Our target is a transcriptional regulator of the AsnC family.

Target sequence: MRYQQGSCGCVRNFVTGRWHNVANPAPNSTRKFSSLTRYFSVTSVELDAIDLKILRELQRDGRMTNVELAERVGISAPPCLRRVRKLEEADVIQGYHAMLNAPKLGFDLVAFCMIGLKRQSDSNLKAFAAATGGWSLVRQAWMVSGESDFLLHCVAKNLTEFQDFVIEVLTADENVDTVRTMLTIRQVKRVGLVEI

Starting binder sequence: SDDDGGLLFKVLFKFVSNDNDTIKVEIRVENDKVSEKLRELAKEIPEVDGGGEKNIVEFTVPKKEAKKAMKAFSPIIEEFF

Folding the sequences together gives this model.
Amino acid sequence: MRYQQGSCGCVRNFVTGRWHNVANPAPNSTRKFSSLTRYFSVTSVELDAIDLKILRELQRDGRMTNVELAERVGISAPPCLRRVRKLEEADVIQGYHAMLNAPKLGFDLVAFCMIGLKRQSDSNLKAFAAATGGWSLVRQAWMVSGESDFLLHCVAKNLTEFQDFVIEVLTADENVDTVRTMLTIRQVKRVGLVEI
Amino acid sequence: SDDDGGLLFKVLFKFVSNDNDTIKVEIRVENDKVSEKLRELAKEIPEVDGGGEKNIVEFTVPKKEAKKAMKAFSPIIEEFF
């Protein structure tokens, strides 16, 4: 028995200890139980041993040809390709991207921002989250637990560009109370692989 | 920034909205050379409230002046990055 994460995992309209209590809920007023039932049935993307080998190989080298991949995982090329496409369609493989060397492209600054909002209502959290989509300096953003509300991963050409963004965009936001910026000294680990 | 590996430092900027028109800025630098230079420069900035300890420079400015104030500090910090 396992949790469903199809609804992003941050909001659960179910309780774990109610598995055996799924009998006969009324329509709509018990949609949470129906959602829990459908929620769990959506979680099961079953991966066999060959699928796992495919994922391991592609995580190490996303440019590997399908012929080489098939050889490494011990099947012929046509079924290998079908498995890769299935993994992509199921969003197990979310995409392929080049990892760029940002300093060589003139992006010399990596920083993190911890954002504290004045108001943390659901609508205020959603509004800030949506705003991050328009900020090109922000590579990633998370809503976080603890004393802050958001963590932003920022990449900029230099400190001036980054500080201009903080001042003109972040501190200018009416609901932003605090911005704590942390400049990175150096990257000590580049990319960790998912161990599968 | 030093090649001996023992002189690493962190820089933390904290911006706190005091009201609609002003912002408090705190610059924490865990490097004595850098923080001393920042404190010396801060004495030249109007409305600096005489901030801080060894590692900390503090000031309050109108929000519209914050960009200009931070331009004075950025070159010093960038020199060590």

All the structures and binding effects that follow are computed predictions, and none has been measured in a laboratory.

With L8V in place, the binder's hold on the target is predicted to stay about the same. Leu8, in a binder loop, rests against the target's Ile185, while the shorter valine only grazes Ile185 and Arg186. That hydrophobic contact seems to contribute little, and the starting design remains our incumbent, the best so far.

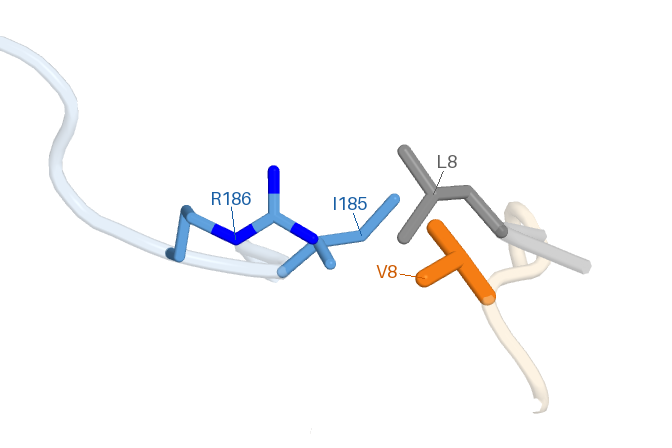
L8V is shown near the target's Ile185 and Arg186, with the old side chain in gray, the new one in orange and target residues in blue. Each close-up shows one of several predicted models, with close polar atoms joined by dashes; the text counts only contacts that most of the models share.

Following F81M, the modelled complex shows essentially unchanged binding. The binder's last residue lies against the target's Leu183 as either phenylalanine or methionine, so an aromatic ring appears unnecessary here. A few contacts shift elsewhere, and we keep the incumbent.

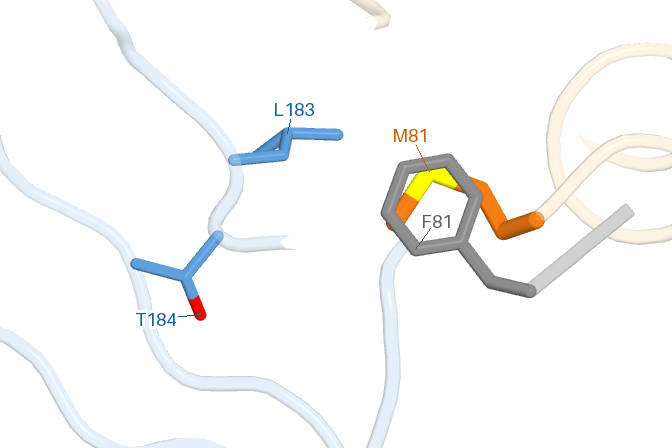
F81M is shown with the target's Leu183 and Thr184.

For L12F, the predicted change in binding is negligible. Leu12, on the binder's first strand, only brushes the target's strand from Arg180 to Met182. Phenylalanine settles against Met182, but the added hydrophobic contact brings no clear gain, and leucine stays.

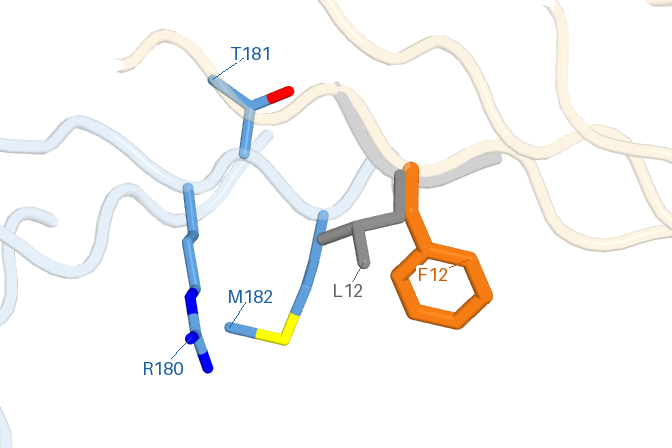
L12F is shown beside the target's Arg180, Thr181 and Met182.

Given S74N+E78N, the binder is expected to hold on about as well as before. Both positions are on its second helix, facing the target's Leu159. Asn74 keeps that contact and adds a hydrogen bond to the target's Gln163, while Asn78 gives up Glu78's hydrogen bond to the Leu159 backbone and most of its packing. Gain and loss may cancel, and the incumbent stands.

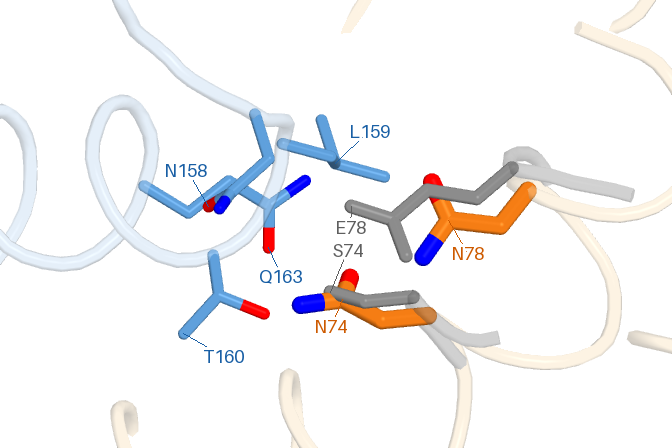
S74N+E78N is shown with the target's Asn158, Leu159, Thr160 and Gln163.

Following L12Y+K67Y+E78Y, predicted binding is severely impaired. The model cannot place this variant reliably, so we have no new contacts to read. We do know what is removed: Lys67, on the binder's second helix, forms salt bridges with the target's Asp164 and Glu168, and Glu78 bonds to the target's backbone at Leu159. Losing those could matter, as could fitting in three bulky rings, but we cannot single out a cause. We discard the variant.

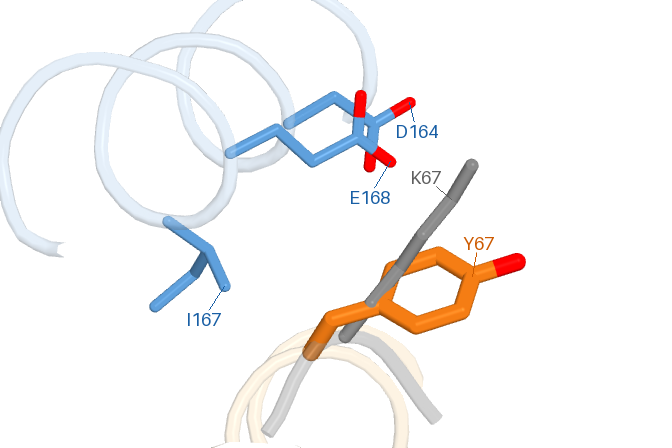
K67Y is shown with the target's Asp164, Ile167 and Glu168.

The computed effect of F81Y on binding is close to none. Tyrosine preserves the contact with the target's Leu183 and reaches Thr184, hydrogen bonding to its backbone. Meanwhile the binder's Glu78 loses its bond to the target's Leu159, which may offset that gain. The incumbent is unchanged.

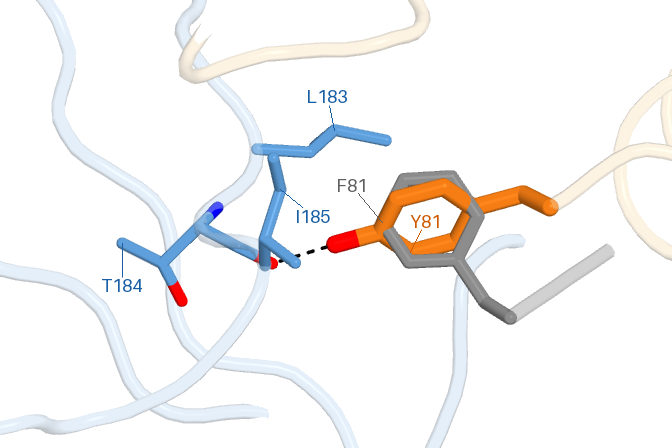
F81Y is shown with the target's Leu183, Thr184 and Ile185.

Provided S17N is present, the binder's grip is predicted to tighten. Ser17, on the first strand, pairs with the target's Asp177 through its backbone alone. Asparagine keeps that pairing, nestles against the target's Thr171 and hydrogen bonds to the backbone at Thr171 and Val176. Its longer amide side chain seems to reach polar groups that serine cannot. The binder's Lys63 also gains a bond to the Thr171 backbone, although Lys67 loses its salt bridge to the target's Asp164. This variant becomes the incumbent.

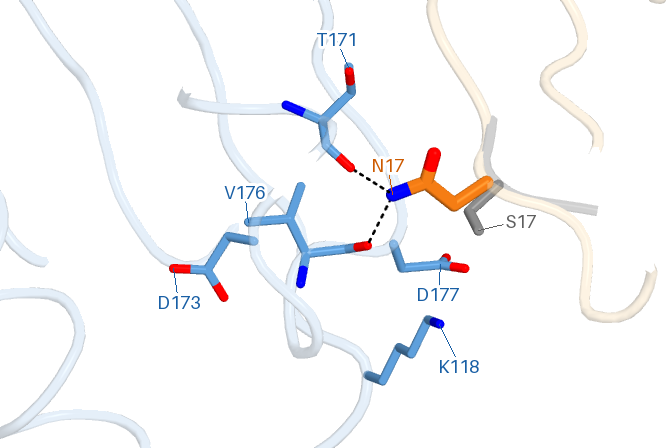
S17N is shown among the target's Lys118, Thr171, Asp173, Val176 and Asp177.

After L12V+I77L, the complex shows much the same predicted binding. The binder's residue 12 trades the target's Met182, which it touches in the incumbent, for Arg180. On the second helix, leucine covers the target's Leu159 as isoleucine does. Some neighbouring contacts drop away, but these hydrophobic swaps appear tolerated. We carry neither forward.

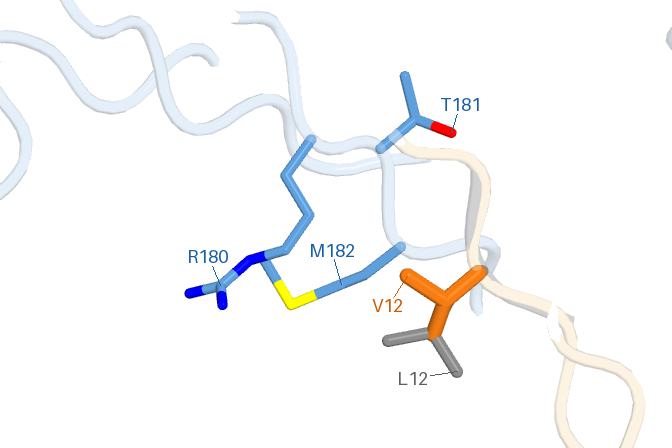
L12V is shown beside the target's Arg180, Thr181 and Met182.

For V11L+F13I+F81M, we again compute little change in binding. On the binder's first strand, Leu11 still touches the target's Leu183 but loses the backbone bond to it. Ile13 keeps its backbone pairing with the target's Thr181 while giving up the phenylalanine's packing against Leu159, Gln163, Thr181 and Leu183. The binder's Met81 moves from Leu183 to Leu159. The contacts do not explain why these losses cost so little. The incumbent stays.

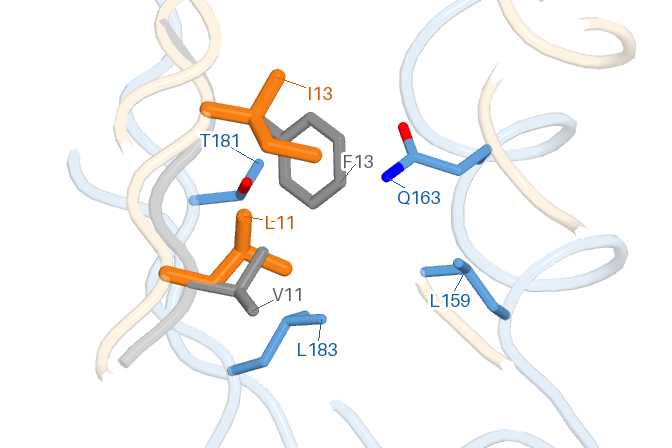
F13I and V11L are shown with the target's Leu159, Gln163, Thr181 and Leu183.

With L8P+F15Y+E40K, the binder's hold is expected to strengthen. Phe15, on the first strand, sits among the target's Val166, Ile167, Thr171 and Val179. Tyrosine retains most of that packing, and its hydroxyl can reach the target's Gln163 for a hydrogen bond. Pro8 lets go of the target's Ile185, but the binder's Leu7 now pairs with that residue's backbone, perhaps because proline restrains the loop. Position 40, on the first helix, makes no lasting target contact before or after. We cannot divide the credit, and all three changes enter the incumbent.

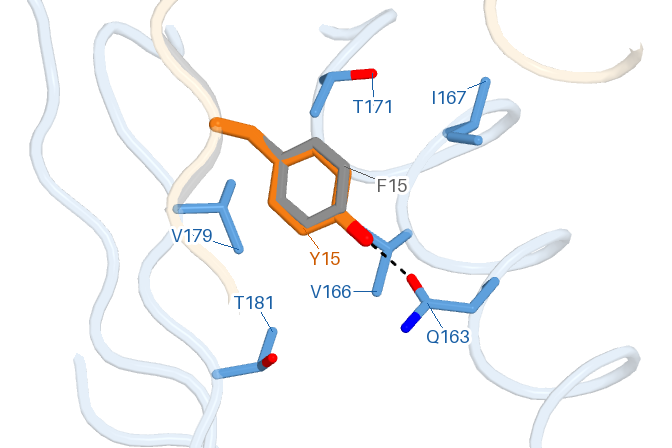
F15Y is shown with the target's Gln163, Val166, Ile167, Thr171, Val179 and Thr181.

Following S74T, modelled binding is about level with the incumbent's. Threonine meets the target's Leu159 just as serine does, so its extra methyl group seems to add little. The binder's Leu7 loses its backbone bond to the target's Ile185 without evident cost. We keep serine.

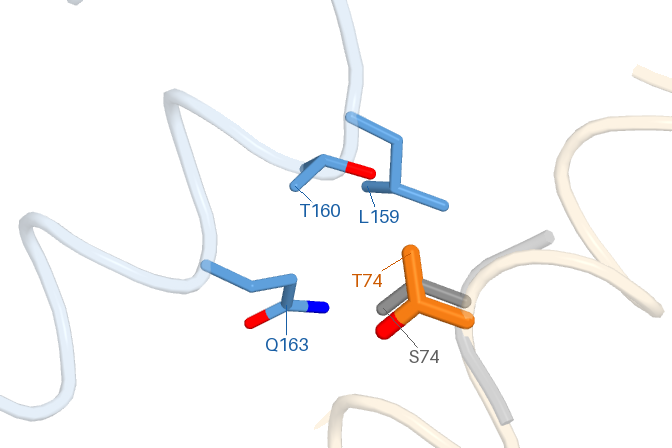
S74T is shown with the target's Leu159, Thr160 and Gln163.

The predicted effect of G6A+Y15A is a large decrease in binding. Gly6, in the binder's loop, only skims the target's Ile185, and alanine there makes no consistent contact. Ala15 still pairs with the backbone of the target's Val179, but the packing against Val166, Thr171 and Val179 is gone, along with the bond to Gln163. The binder's Ile23 and Lys63 also release Thr171. Removing the ring from this largely hydrophobic patch is the likelier cause, though it is not tested alone. The incumbent stands.

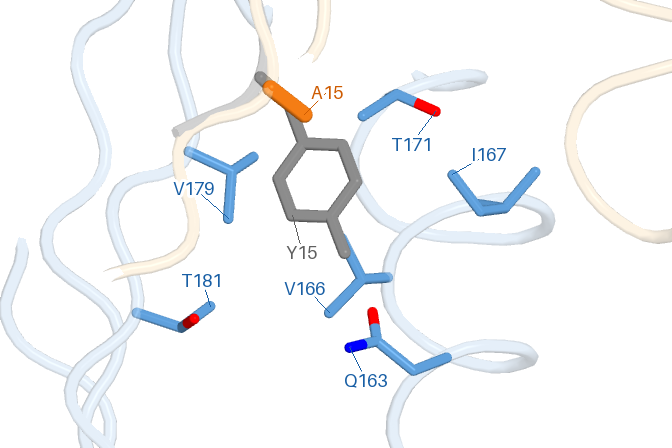
Y15A is shown with the target's Gln163, Val166, Ile167, Thr171, Val179 and Thr181.

When Y15L+N17D+K67L is introduced, the binder's hold is predicted to loosen sharply. Leu15 reaches the target's Val166 and Thr171, but loses the Val179 packing and the Gln163 bond. Asp17 forms a salt bridge with the target's Lys118 and abandons the bonds to the Thr171 and Val176 backbone, plausibly because a carboxylate cannot donate hydrogen bonds as an amide can. Leu67 lies along the target's helix but cannot form a salt bridge with Glu168. Any of these losses may contribute, and we drop the variant.

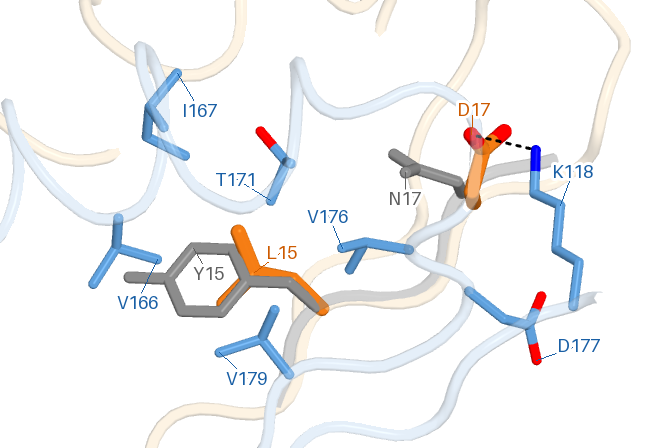
Y15L and N17D are shown with the target's Lys118, Val166, Ile167, Thr171, Val176, Asp177 and Val179.

Following V11W+A66I+E78Y, the complex shows weaker predicted binding. Trp11 touches the target's Leu183 but loses valine's backbone bond to it. Ile66, on the binder's second helix, meets the target's Ile167 as alanine does. Tyr78 hardly reaches the target's Leu159 and forfeits glutamate's hydrogen bonds to that residue's backbone and to Thr160. Earlier variants lose bonds at 11 and 78 without penalty, so bulk may be the problem, especially as the binder's Phe13 also comes away from Leu159 and Gln163. We retain the incumbent.

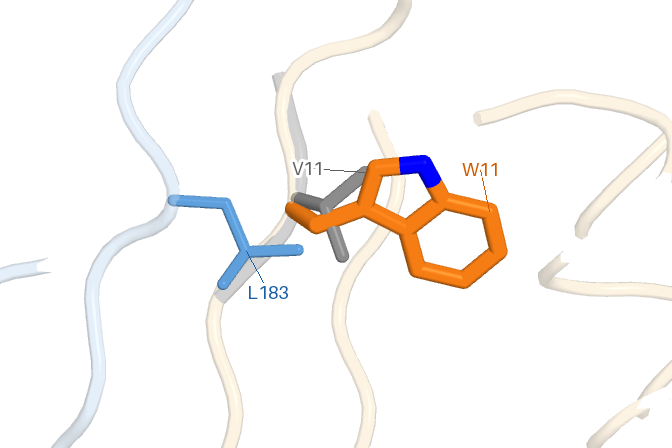
V11W is shown with the target's Leu183.

For L12E+K71R, the computed change in binding is an increase. Glu12 keeps leucine's contact with the target's Met182 and adds a salt bridge to Arg180. On the binder's second helix, Lys71 is only marginally in contact with the target's Thr160 and Asp164, whereas arginine leans on Thr160 and forms a salt bridge with Asp164. The binder's Tyr15 also gains contact with the target's Ile167. Matching charges at two sites is a reasonable explanation, although neither change is isolated. Both join the incumbent.

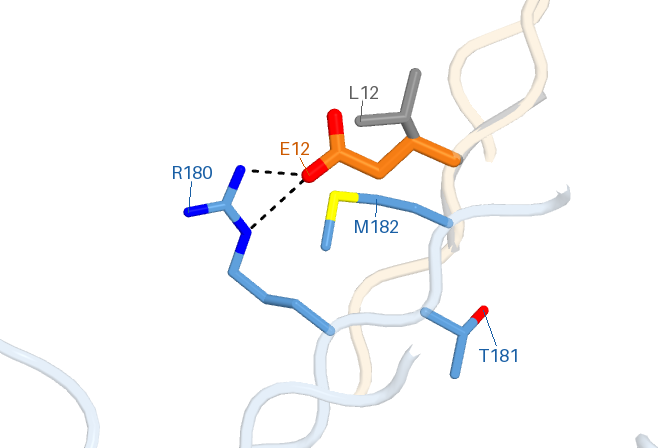
L12E is shown beside the target's Arg180, Thr181 and Met182.

With E12Q+K14M+N17Y present, the binder's grip is expected to slacken greatly. Neutral Gln12 loses the salt bridge to the target's Arg180 and the contact with Met182. Tyr17 touches the target's Thr178 but makes none of asparagine's hydrogen bonds. Met14 leaves Arg180, where lysine rests, and pairs with the backbone of the target's Thr181, normally the partner of the binder's Phe13. This suggests that the strand has slipped out of register, and indeed the binder's Leu7 and Val11 lose the target's Leu183. We set the variant aside.

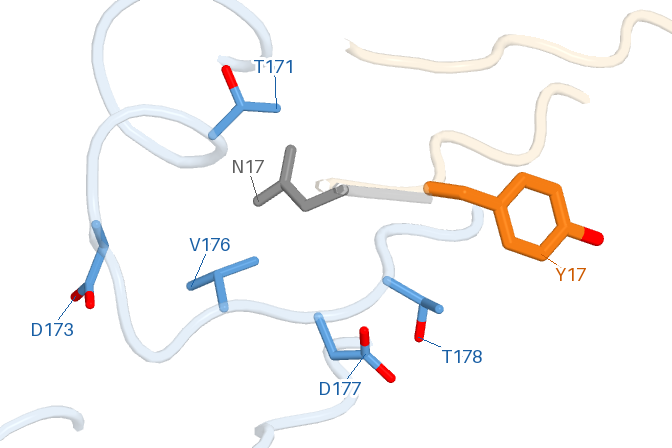
N17Y is shown with the target's Thr171, Asp173, Val176, Asp177 and Thr178.

Following V16H+K67F, modelled binding is impaired. His16, on the binder's first strand, contacts the target's Thr178 as valine does. Phe67 lies against the target's Ile167 and Glu168 but cannot replace lysine's salt bridge to Glu168. The binder's Asn17 and Arg71 also lose packing against the target's Thr171 and Thr160, respectively. The missing charge is a plausible cause, though histidine may share the blame, and the incumbent holds.

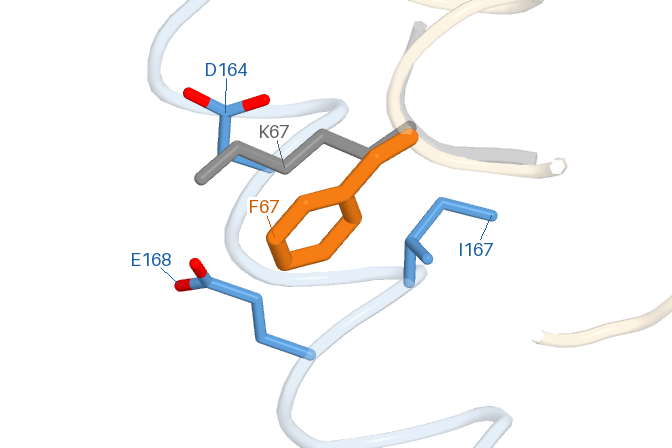
K67F is shown with the target's Asp164, Ile167 and Glu168.

Our best design overall therefore carries L8P+L12E+F15Y+S17N+E40K+K71R. It is predicted to bind far better than the starting design, and its interface is modelled with confidence.

Final binder sequence: SDDDGGLPFKVEFKYVNNDNDTIKVEIRVENDKVSEKLRKLAKEIPEVDGGGEKNIVEFTVPKKEAKKAMRAFSPIIEEFF

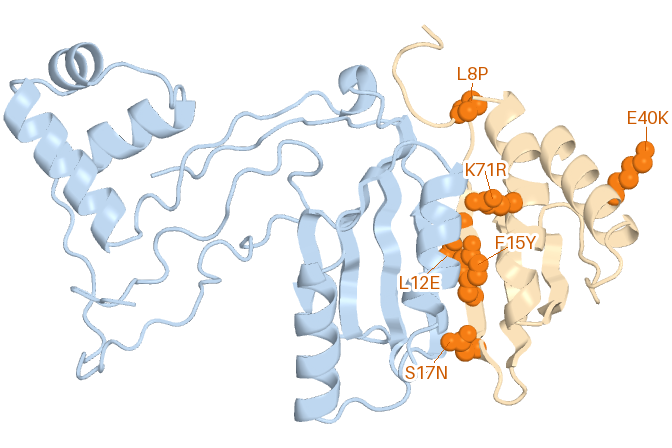
The whole final complex is shown with the target in pale blue, the binder in pale orange and the side chains that differ from the start as orange spheres.

So what does this target want? The predictions favor a binder strand paired in register with the target's strand, with binder residues 11, 13, 15 and 17 bonding to the backbone of Leu183, Thr181, Val179 and Asp177. At binder position 15 they favor an aromatic ring against the target's Val166, Ile167, Thr171 and Val179. Tyrosine is carried forward, although its bond to Gln163 does not appear in the final model. At position 17 they favor asparagine, the one improvement traced to a single change, with its amide bonding to the target's backbone.

Around that core, the predictions favor complementary charges: the binder's Glu12 opposite Arg180, Lys67 opposite Glu168 and Arg71 opposite Asp164. The binder's second helix covers the target's Ile167 with Ala66 and Met70, and Leu159 with Ser74, Ile77 and Glu78. Modest swaps at binder positions 8, 74, 77 and 81 make little predicted difference.

The things to avoid all come from combined changes, so they are less certain. The predictions disfavor variants that shrink the binder's residue 15, replace Asn17 with aspartate or tyrosine, exchange Lys67 for an uncharged side chain, or add bulk at positions 11, 66 and 78 together.